# Fitting a minibinder to a Lysinibacillus regulatory protein

The surface we are covering belongs to a regulatory protein from Lysinibacillus. It consists of a helical face, with hydrophobic side chains and lysines, and a neighboring strand. Our 75-residue minibinder lays two helices across it.

Here is the target: MSSNYVNRYLISFNTYMLQPIQHNTKIFTHVIDKHNELIVTRKPLHVLRKSCLSLGTTYEAAKQSAKLFFGNQHKLPIVVAFDYGYPCIFLPTYSPNSIHNIWIGLHAITNIIPTKTGCIITLKNDKEIELPIQYASISKQFVNASMLYKHYMNERKQLSQDAPYHPPF

And here is our starting design: MKEILKELDNIETVLFVIFNALIDYYSILFKLKEENGNSEEIEKYLKKIKEAAKFLFKILSKIEKIKEEIEKIEQ

The predicted pose of the binder on its target:
């Protein structure tokens, strides 16, 4: 399996997981995508922040929005973008500032099962990832991200109930 | 159709409440296993919770698919 190194990567619904990897004194991102796996020469939080900016928001705004829904927590799901009104949500496994934090796309998770040392997450491409994260912890993060998704889907419906705006062109 | 989508949304919410309860029971049983050592009874219930969670994931997936199909019909 050959490694692809890039200095930019834009998160989408094809993005399943952002994993930190040590490369000498730096931390890069191993990306598991629907089509391939690649290495971004930036740390995971940088990839997430850059994606938010490129897609019309900021990580700080997305974090603040999640705080309004959940209150102050260290592990908040983040809406990176809305694609045709559907929120693209990534959930953290540790604090976002942790060098061990893995970002997982809500859309990518098809199963979570416990193991002796942590859990196994099944991704939409049937890839199984074993993590040393307690089953209860990651399952609660999955529920939180799912409830945030439902929240924004309900708000989307309310905005379009009467006479939704559309541009004149 | 809007009524059906609302009912499906309510069912999903209930399923997530149930999922939270399953996670809580798993945590309690896992803690008991660590404190008192493993037993056949504890492993039996841990296995039952694991299987219940698996079915819950399947149900949630089906509900989302149904919601998507209904939304296509409406536009």
């Amino acid at each position: 399996m050959s490694s692809n190194y890039v200095n930019r990567y834009l998160i989408s619904f094809n993005t399943y997981m952002l994993q930190p990897i040590q490369h000498n004194t730096k931390i890069f991102t191993h990306v598991i995508d629907k089509h391939n796996e690649l290495i971004v020469t930036r740390k995971p939080l940088h990839v997430l922040r850059k994606s938010c900016l490129s897609l019309g928001t900021t990580y700080e705004a997305a974090k603040q929005s999640a705080k309004l829904f959940f209150g102050n927590q260290h592990k908040l799901p983040i809406v990176v973008a809305f694609d045709y009104g559907y929120p693209c949500i990534f959930l953290p496994t540790y604090s976002p500032n942790s060098i061990h934090n893995i970002w997982i796309g809500l859309h990518a998770i098809t199963n979570i099962i416990p193991t002796k040392t942590g859990c196994i997450i099944t991704l939409k491409n049937d890839k199984e990832i074993e993590l040393p994260i307690q089953y209860a912890s990651i399952s609660k993060q999955f529920v939180n991200a799912s409830m945030l998704y439902k929240h924004y889907m309900n708000e989307r419906k309310q905005l379009s109930q009467d006479a939704p705006y559309h541009p004149p062109f | 159709m809007k009524e059906i989508l609302k009912e499906l949304d309510n069912i999903e919410t209930v399923l997530f409440v149930i999922f939270n309860a399953l996670i809580d029971y798993y945590s309690i049983l896992f803690k008991l296993k660590e404190e008192n050592g493993n037993s056949e009874e504890i492993e039996k219930y841990l296995k039952k919770i694991k299987e219940a969670a698996k079915f819950l994931f399947k149900i949630l997936s089906k509900i989302e698919k149904i919601k998507e199909e209904i939304e296509k019909i409406e536009q």

Every structure and every change in binding we discuss is computed, not measured. Each candidate is made from the best design so far, the incumbent, and judged against it.

## 1. Positions 24 and 27

We begin with tyrosine in place of Asp24 and aspartate in place of Ser27: a much worse predicted binder. In the binder's first helix, Asp24 forms a salt bridge with target Lys140, while Ser27 grazes target Ala136. The candidate has no reliable pose. Losing the bridge may matter, but we cannot separate the two mutations.

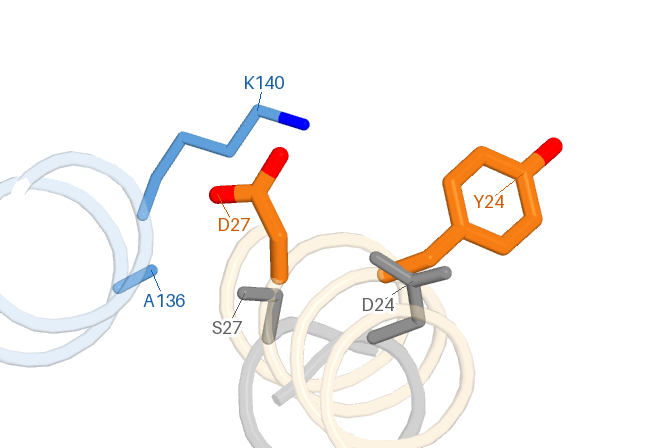
Tyrosine in place of Asp24 and aspartate in place of Ser27 near target Ala136 and Lys140, with old side chains gray, new ones orange and target residues blue. These views use one predicted model apiece and draw its polar contacts as dashes; only those that persist from model to model count as bonds in the text.

## 2. Position 54

The predicted effect of phenylalanine in place of Lys54 is a large reduction in binding. This second-helix lysine has no steady target contact, yet the replacement leaves the pose uncertain. Perhaps a rigid ring fits poorly here.

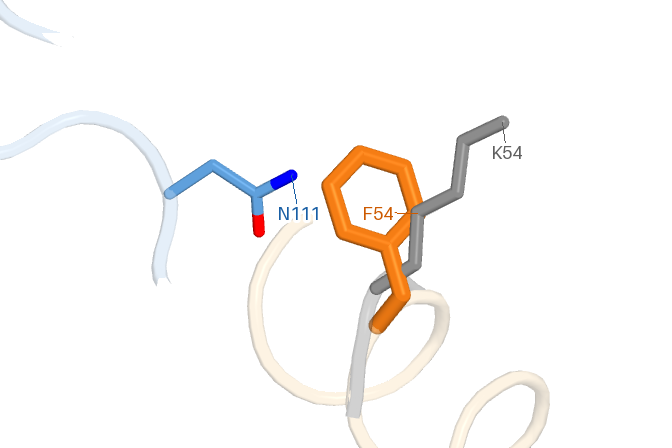
Phenylalanine in place of Lys54, overlaid on the incumbent's pose near target Asn111.

## 3. Positions 5 and 13

Lysine in place of Leu5, with arginine in place of Thr13, greatly weakens predicted binding. Leu5 has no lasting target contact, and Thr13 only brushes target Met147 and Lys150. No dependable pose emerges. Added positive charge near Lys150 is one possible cause.

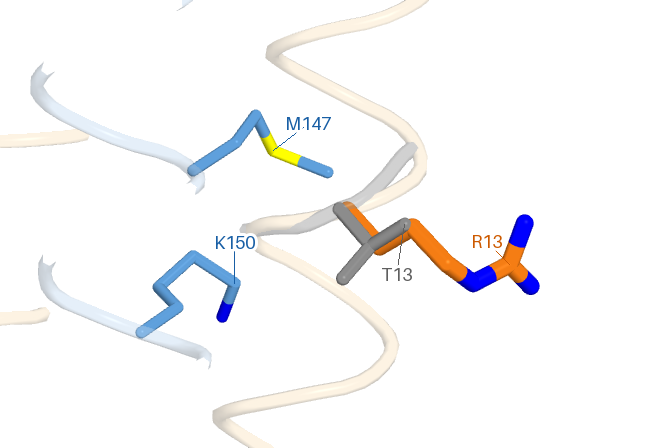
Arginine in place of Thr13, overlaid on the incumbent's pose near target Met147 and Lys150.

## 4. Position 53

With leucine in place of Ala53, predicted binding is about the same. The longer side chain turns a glancing contact with target Tyr135 into real packing, but binder Phe19 loses target Phe142. The changes may cancel, and we keep alanine.

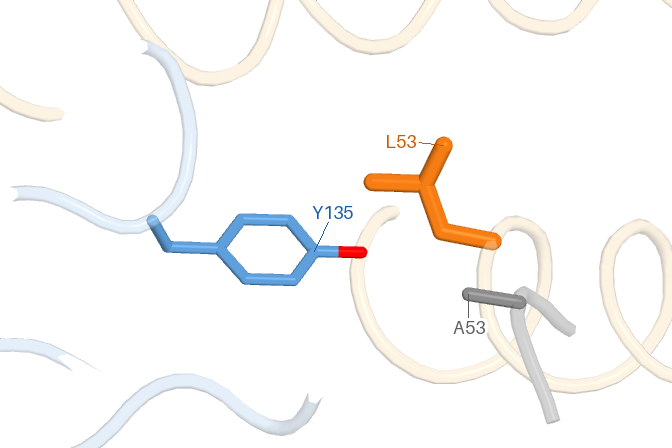
Leucine in place of Ala53 beside target Tyr135.

## 5. Position 57

With tryptophan in place of Phe57, the candidate roughly matches the incumbent in predicted binding. Both rings rest against target Thr110, Asn111, Ile112 and Phe142, and binder Phe16 now reaches Phe142 too. The site seems to tolerate a larger ring without rewarding it, so phenylalanine stays.

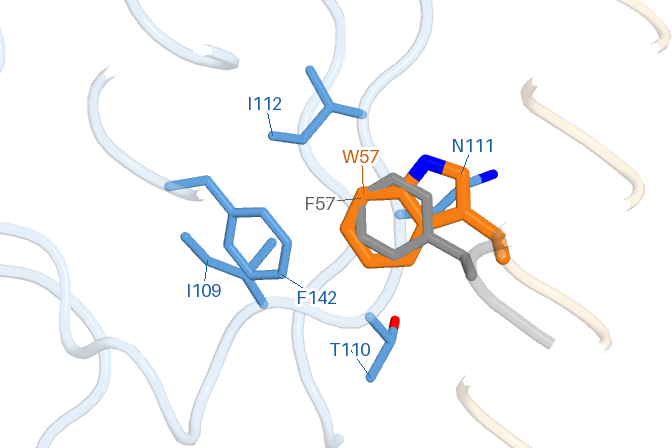
Tryptophan in place of Phe57 beside target residues 109–112 and Phe142.

## 6. Position 57

Now serine in place of Phe57: a worse predicted binder. We get no trustworthy pose, presumably because a small polar side chain cannot cover the patch that either ring occupies.

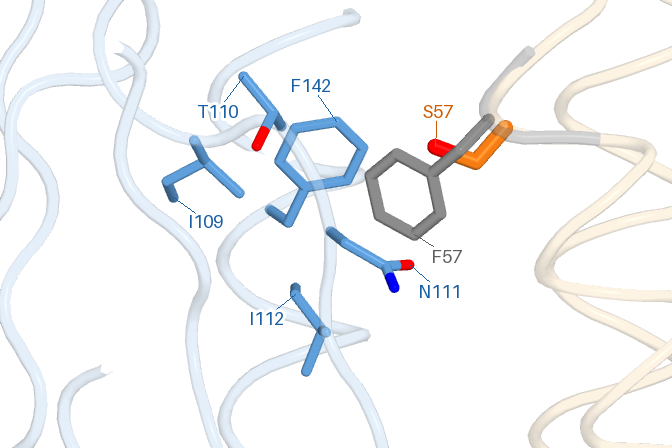
Serine in place of Phe57, overlaid on the incumbent's pose near target residues 109–112 and Phe142.

## 7. Positions 50 and 57

The computed effect of tryptophan in place of Lys50 and methionine in place of Phe57 is a steep drop in binding. Lys50 lies against target Ile113 and Pro114, so both mutations alter contacts with the strand region. The pose becomes unreliable, and either could be responsible.

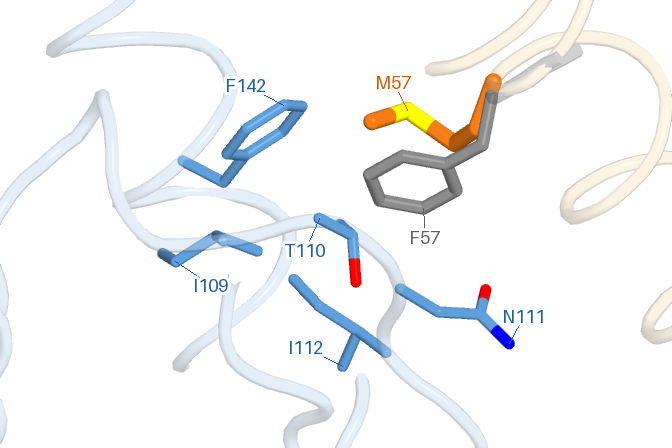
Methionine in place of Phe57, overlaid on the incumbent's pose near target residues 109–112 and Phe142.

## 8. Position 9

Glutamate in place of Asp9 leaves predicted binding essentially unchanged. The longer acid keeps the salt bridge and backbone hydrogen bond with target Lys150, and adds a bridge to Lys157. Exposed ion pairs often contribute little, which may be why we keep aspartate at no apparent cost.

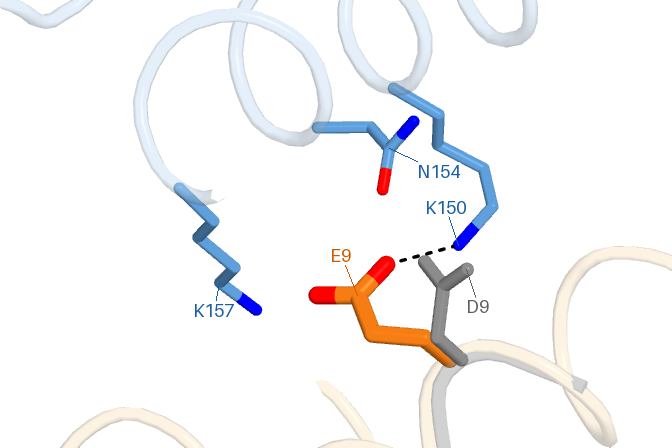
Glutamate in place of Asp9 near target Lys150, Asn154 and Lys157.

## 9. Position 9

With arginine in place of Asp9, predicted binding is far weaker. The model finds no convincing pose. Since either acid pairs with target Lys150, the likely explanation is that we have traded attraction for repulsion.

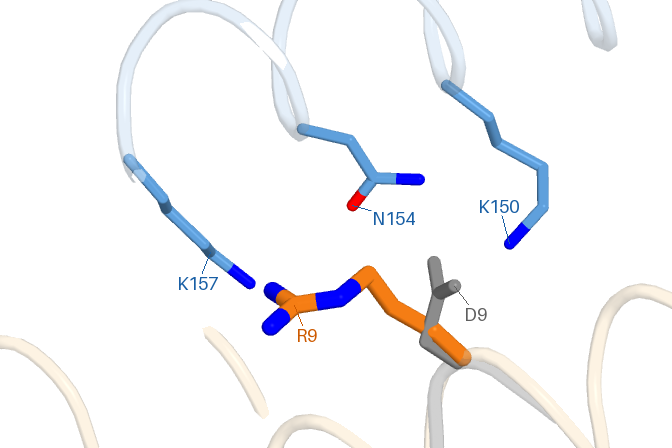
Arginine in place of Asp9, overlaid on the incumbent's pose near target Lys150, Asn154 and Lys157.

## 10. Positions 9 and 12

With glycine in place of Asp9 and leucine in place of Glu12, the candidate is predicted to fall far short of the incumbent. Both acids that bridge to target Lys150 are gone, and the pose is uncertain. Glycine may also loosen the helix.

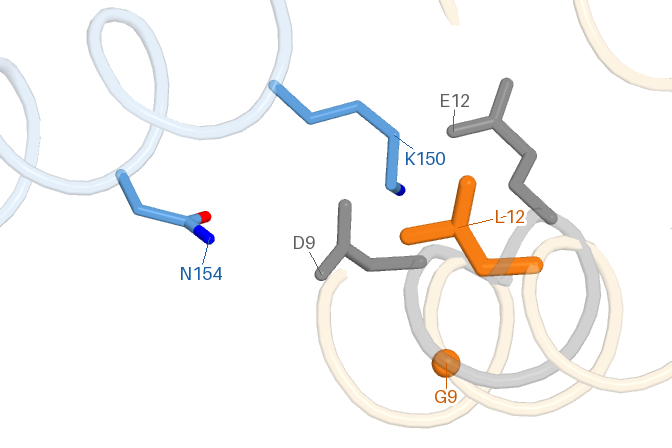
Glycine in place of Asp9 and leucine in place of Glu12, overlaid on the incumbent's pose near target Lys150 and Asn154.

## 11. Positions 19 and 20

Tyrosine in place of Phe19 and methionine in place of Asn20: no real change in predicted binding. The ring still meets target Phe142 and Val143. Methionine swaps a hydrogen bond to target Lys140 for packing against Lys140 and Val143, and binder Ile23 gains target Tyr135. We carry neither mutation forward.

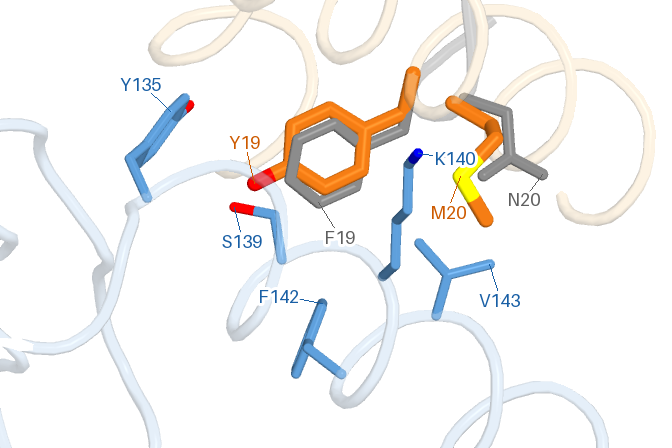
Tyrosine in place of Phe19 and methionine in place of Asn20 near target Ser139, Lys140, Phe142 and Val143.

## 12. Position 54

The predicted effect of glutamine in place of Lys54 is an improvement. Unlike lysine, glutamine lightly touches target Asn111 and Ile113. Binder Ile23 gains target Tyr135, while binder Phe16 loses Val143. Recalling phenylalanine here, we can infer that a flexible, neutral, polar group suits the strand. This becomes our incumbent.

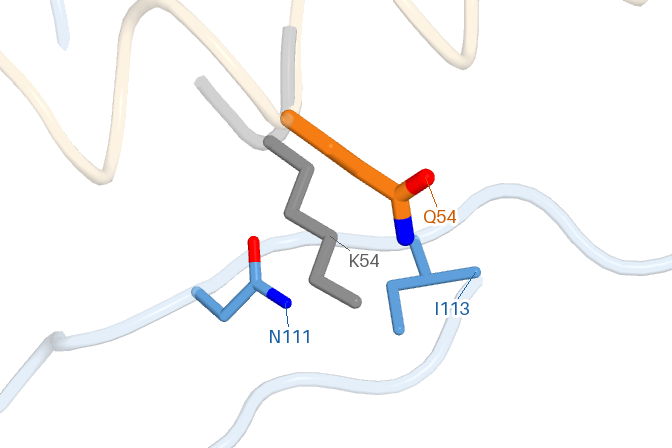
Glutamine in place of Lys54 beside target Asn111 and Ile113.

## 13. Position 57

Glutamate in place of Phe57 sharply weakens predicted binding. No credible pose remains. Like serine, it removes the ring, and it probably also puts a charge against hydrophobic target Ile112 and Phe142.

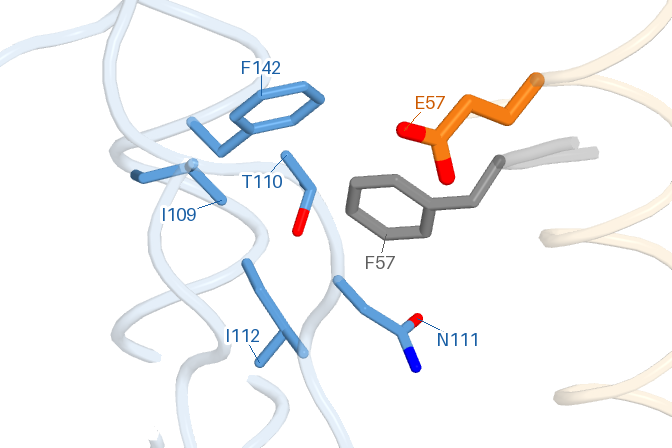
Glutamate in place of Phe57, overlaid on the incumbent's pose near target residues 109–112 and Phe142.

## 14. Position 19

With methionine in place of Phe19, computed binding is weaker. Methionine holds target Val143 but loses Phe142. Binder Phe16 regains Val143, yet Ile23 and Tyr26 lose target Tyr135 and Pro114, respectively. A ring at 19 may help seat this whole stretch.

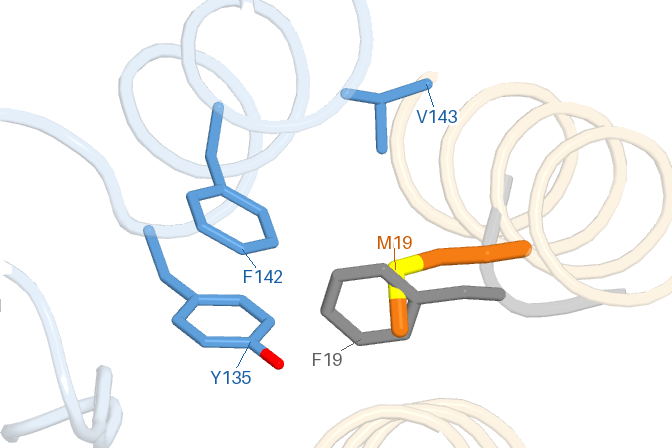
Methionine in place of Phe19 near target Tyr135, Phe142 and Val143.

## 15. Position 16

With isoleucine in place of Phe16, the candidate is predicted to outperform the incumbent. Isoleucine keeps target Ser146 and Met147 but gives up Lys150. Meanwhile binder Phe19 gains target Ser139, Asn20 gains Val143, and Glu68 bridges to Lys124. The smaller side chain perhaps lets the binder settle more snugly. We keep it, along with Gln54.

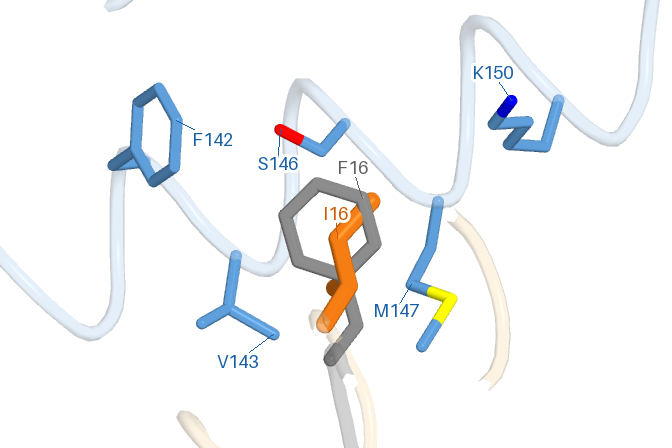
Isoleucine in place of Phe16 near target Val143, Ser146, Met147 and Lys150.

## 16. Positions 19 and 26

Tyrosine in place of Phe19 and tryptophan in place of Tyr26: a better predicted binder. Tyr19 preserves the ring's packing and adds a hydrogen bond to target Ser139. Trp26 covers target Pro114 as well as Tyr135. Both look useful, but neither is tested alone, and Tyr19 also appears in an earlier, neutral pair. Both join the incumbent.

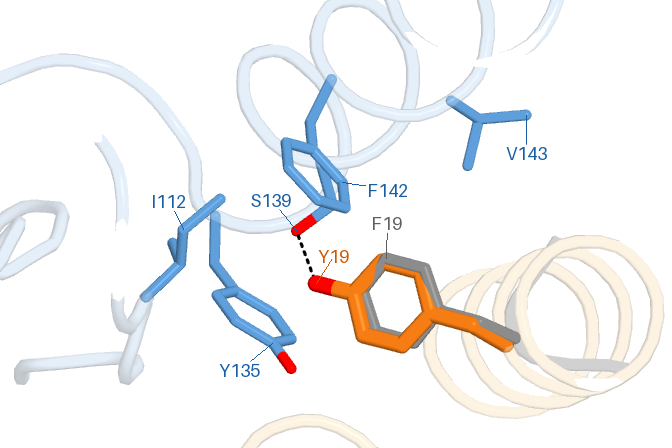
Tyrosine in place of Phe19 near target Ser139, Phe142 and Val143.

## 17. Positions 44 and 57

The predicted effect of arginine in place of Lys44 and methionine in place of Phe57 is a reduction in binding. Neither side chain at 44 steadily contacts the target. Met57 keeps target Asn111, Ile112 and Phe142 but loses Thr110, and binder Ile16 loses target Val143. We suspect the missing ring, though this pair cannot prove it.

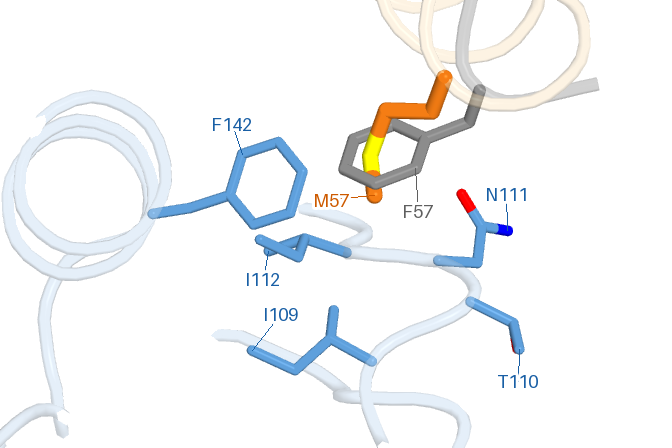
Methionine in place of Phe57 beside target residues 109–112 and Phe142.

## What this target wants

Our best design is candidate 16, carrying Ile16, Tyr19, Trp26 and Gln54. It has a confident modelled interface and is predicted to bind far better than the start.

Its sequence is: MKEILKELDNIETVLIVIYNALIDYWSILFKLKEENGNSEEIEKYLKKIKEAAQFLFKILSKIEKIKEEIEKIEQ

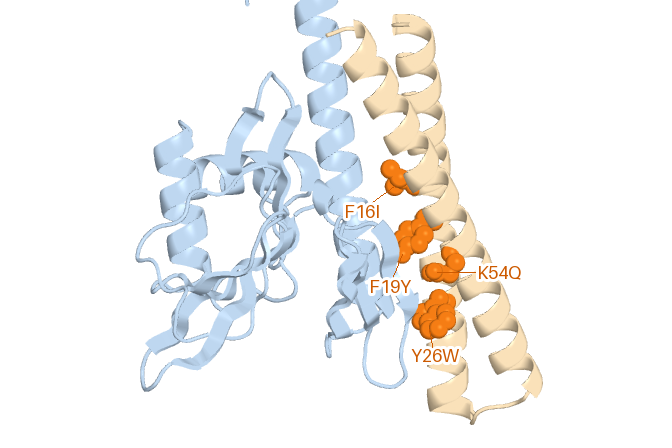
The final complex, with the target pale blue, the binder pale orange and side chains that differ from the start as orange spheres.

The predictions favor aromatic rings at binder positions 19 and 57, both against target Phe142. Around them, they favor compact isoleucine at 16 and, with less certain credit, tryptophan at 26 over target Pro114 and Tyr135. Binder Ile23 and Lys50 supply further packing. At 54 they favor glutamine, which in the final model hydrogen-bonds to target Asn111 and the backbone of Ile112.

They also favor keeping acids opposite the target's lysines: binder positions 9 and 12 for Lys150, and 24 for Lys140, although 12 and 24 are changed only in pairs. They argue against positive charge at 9, phenylalanine at 54, and giving up the ring at either 19 or 57.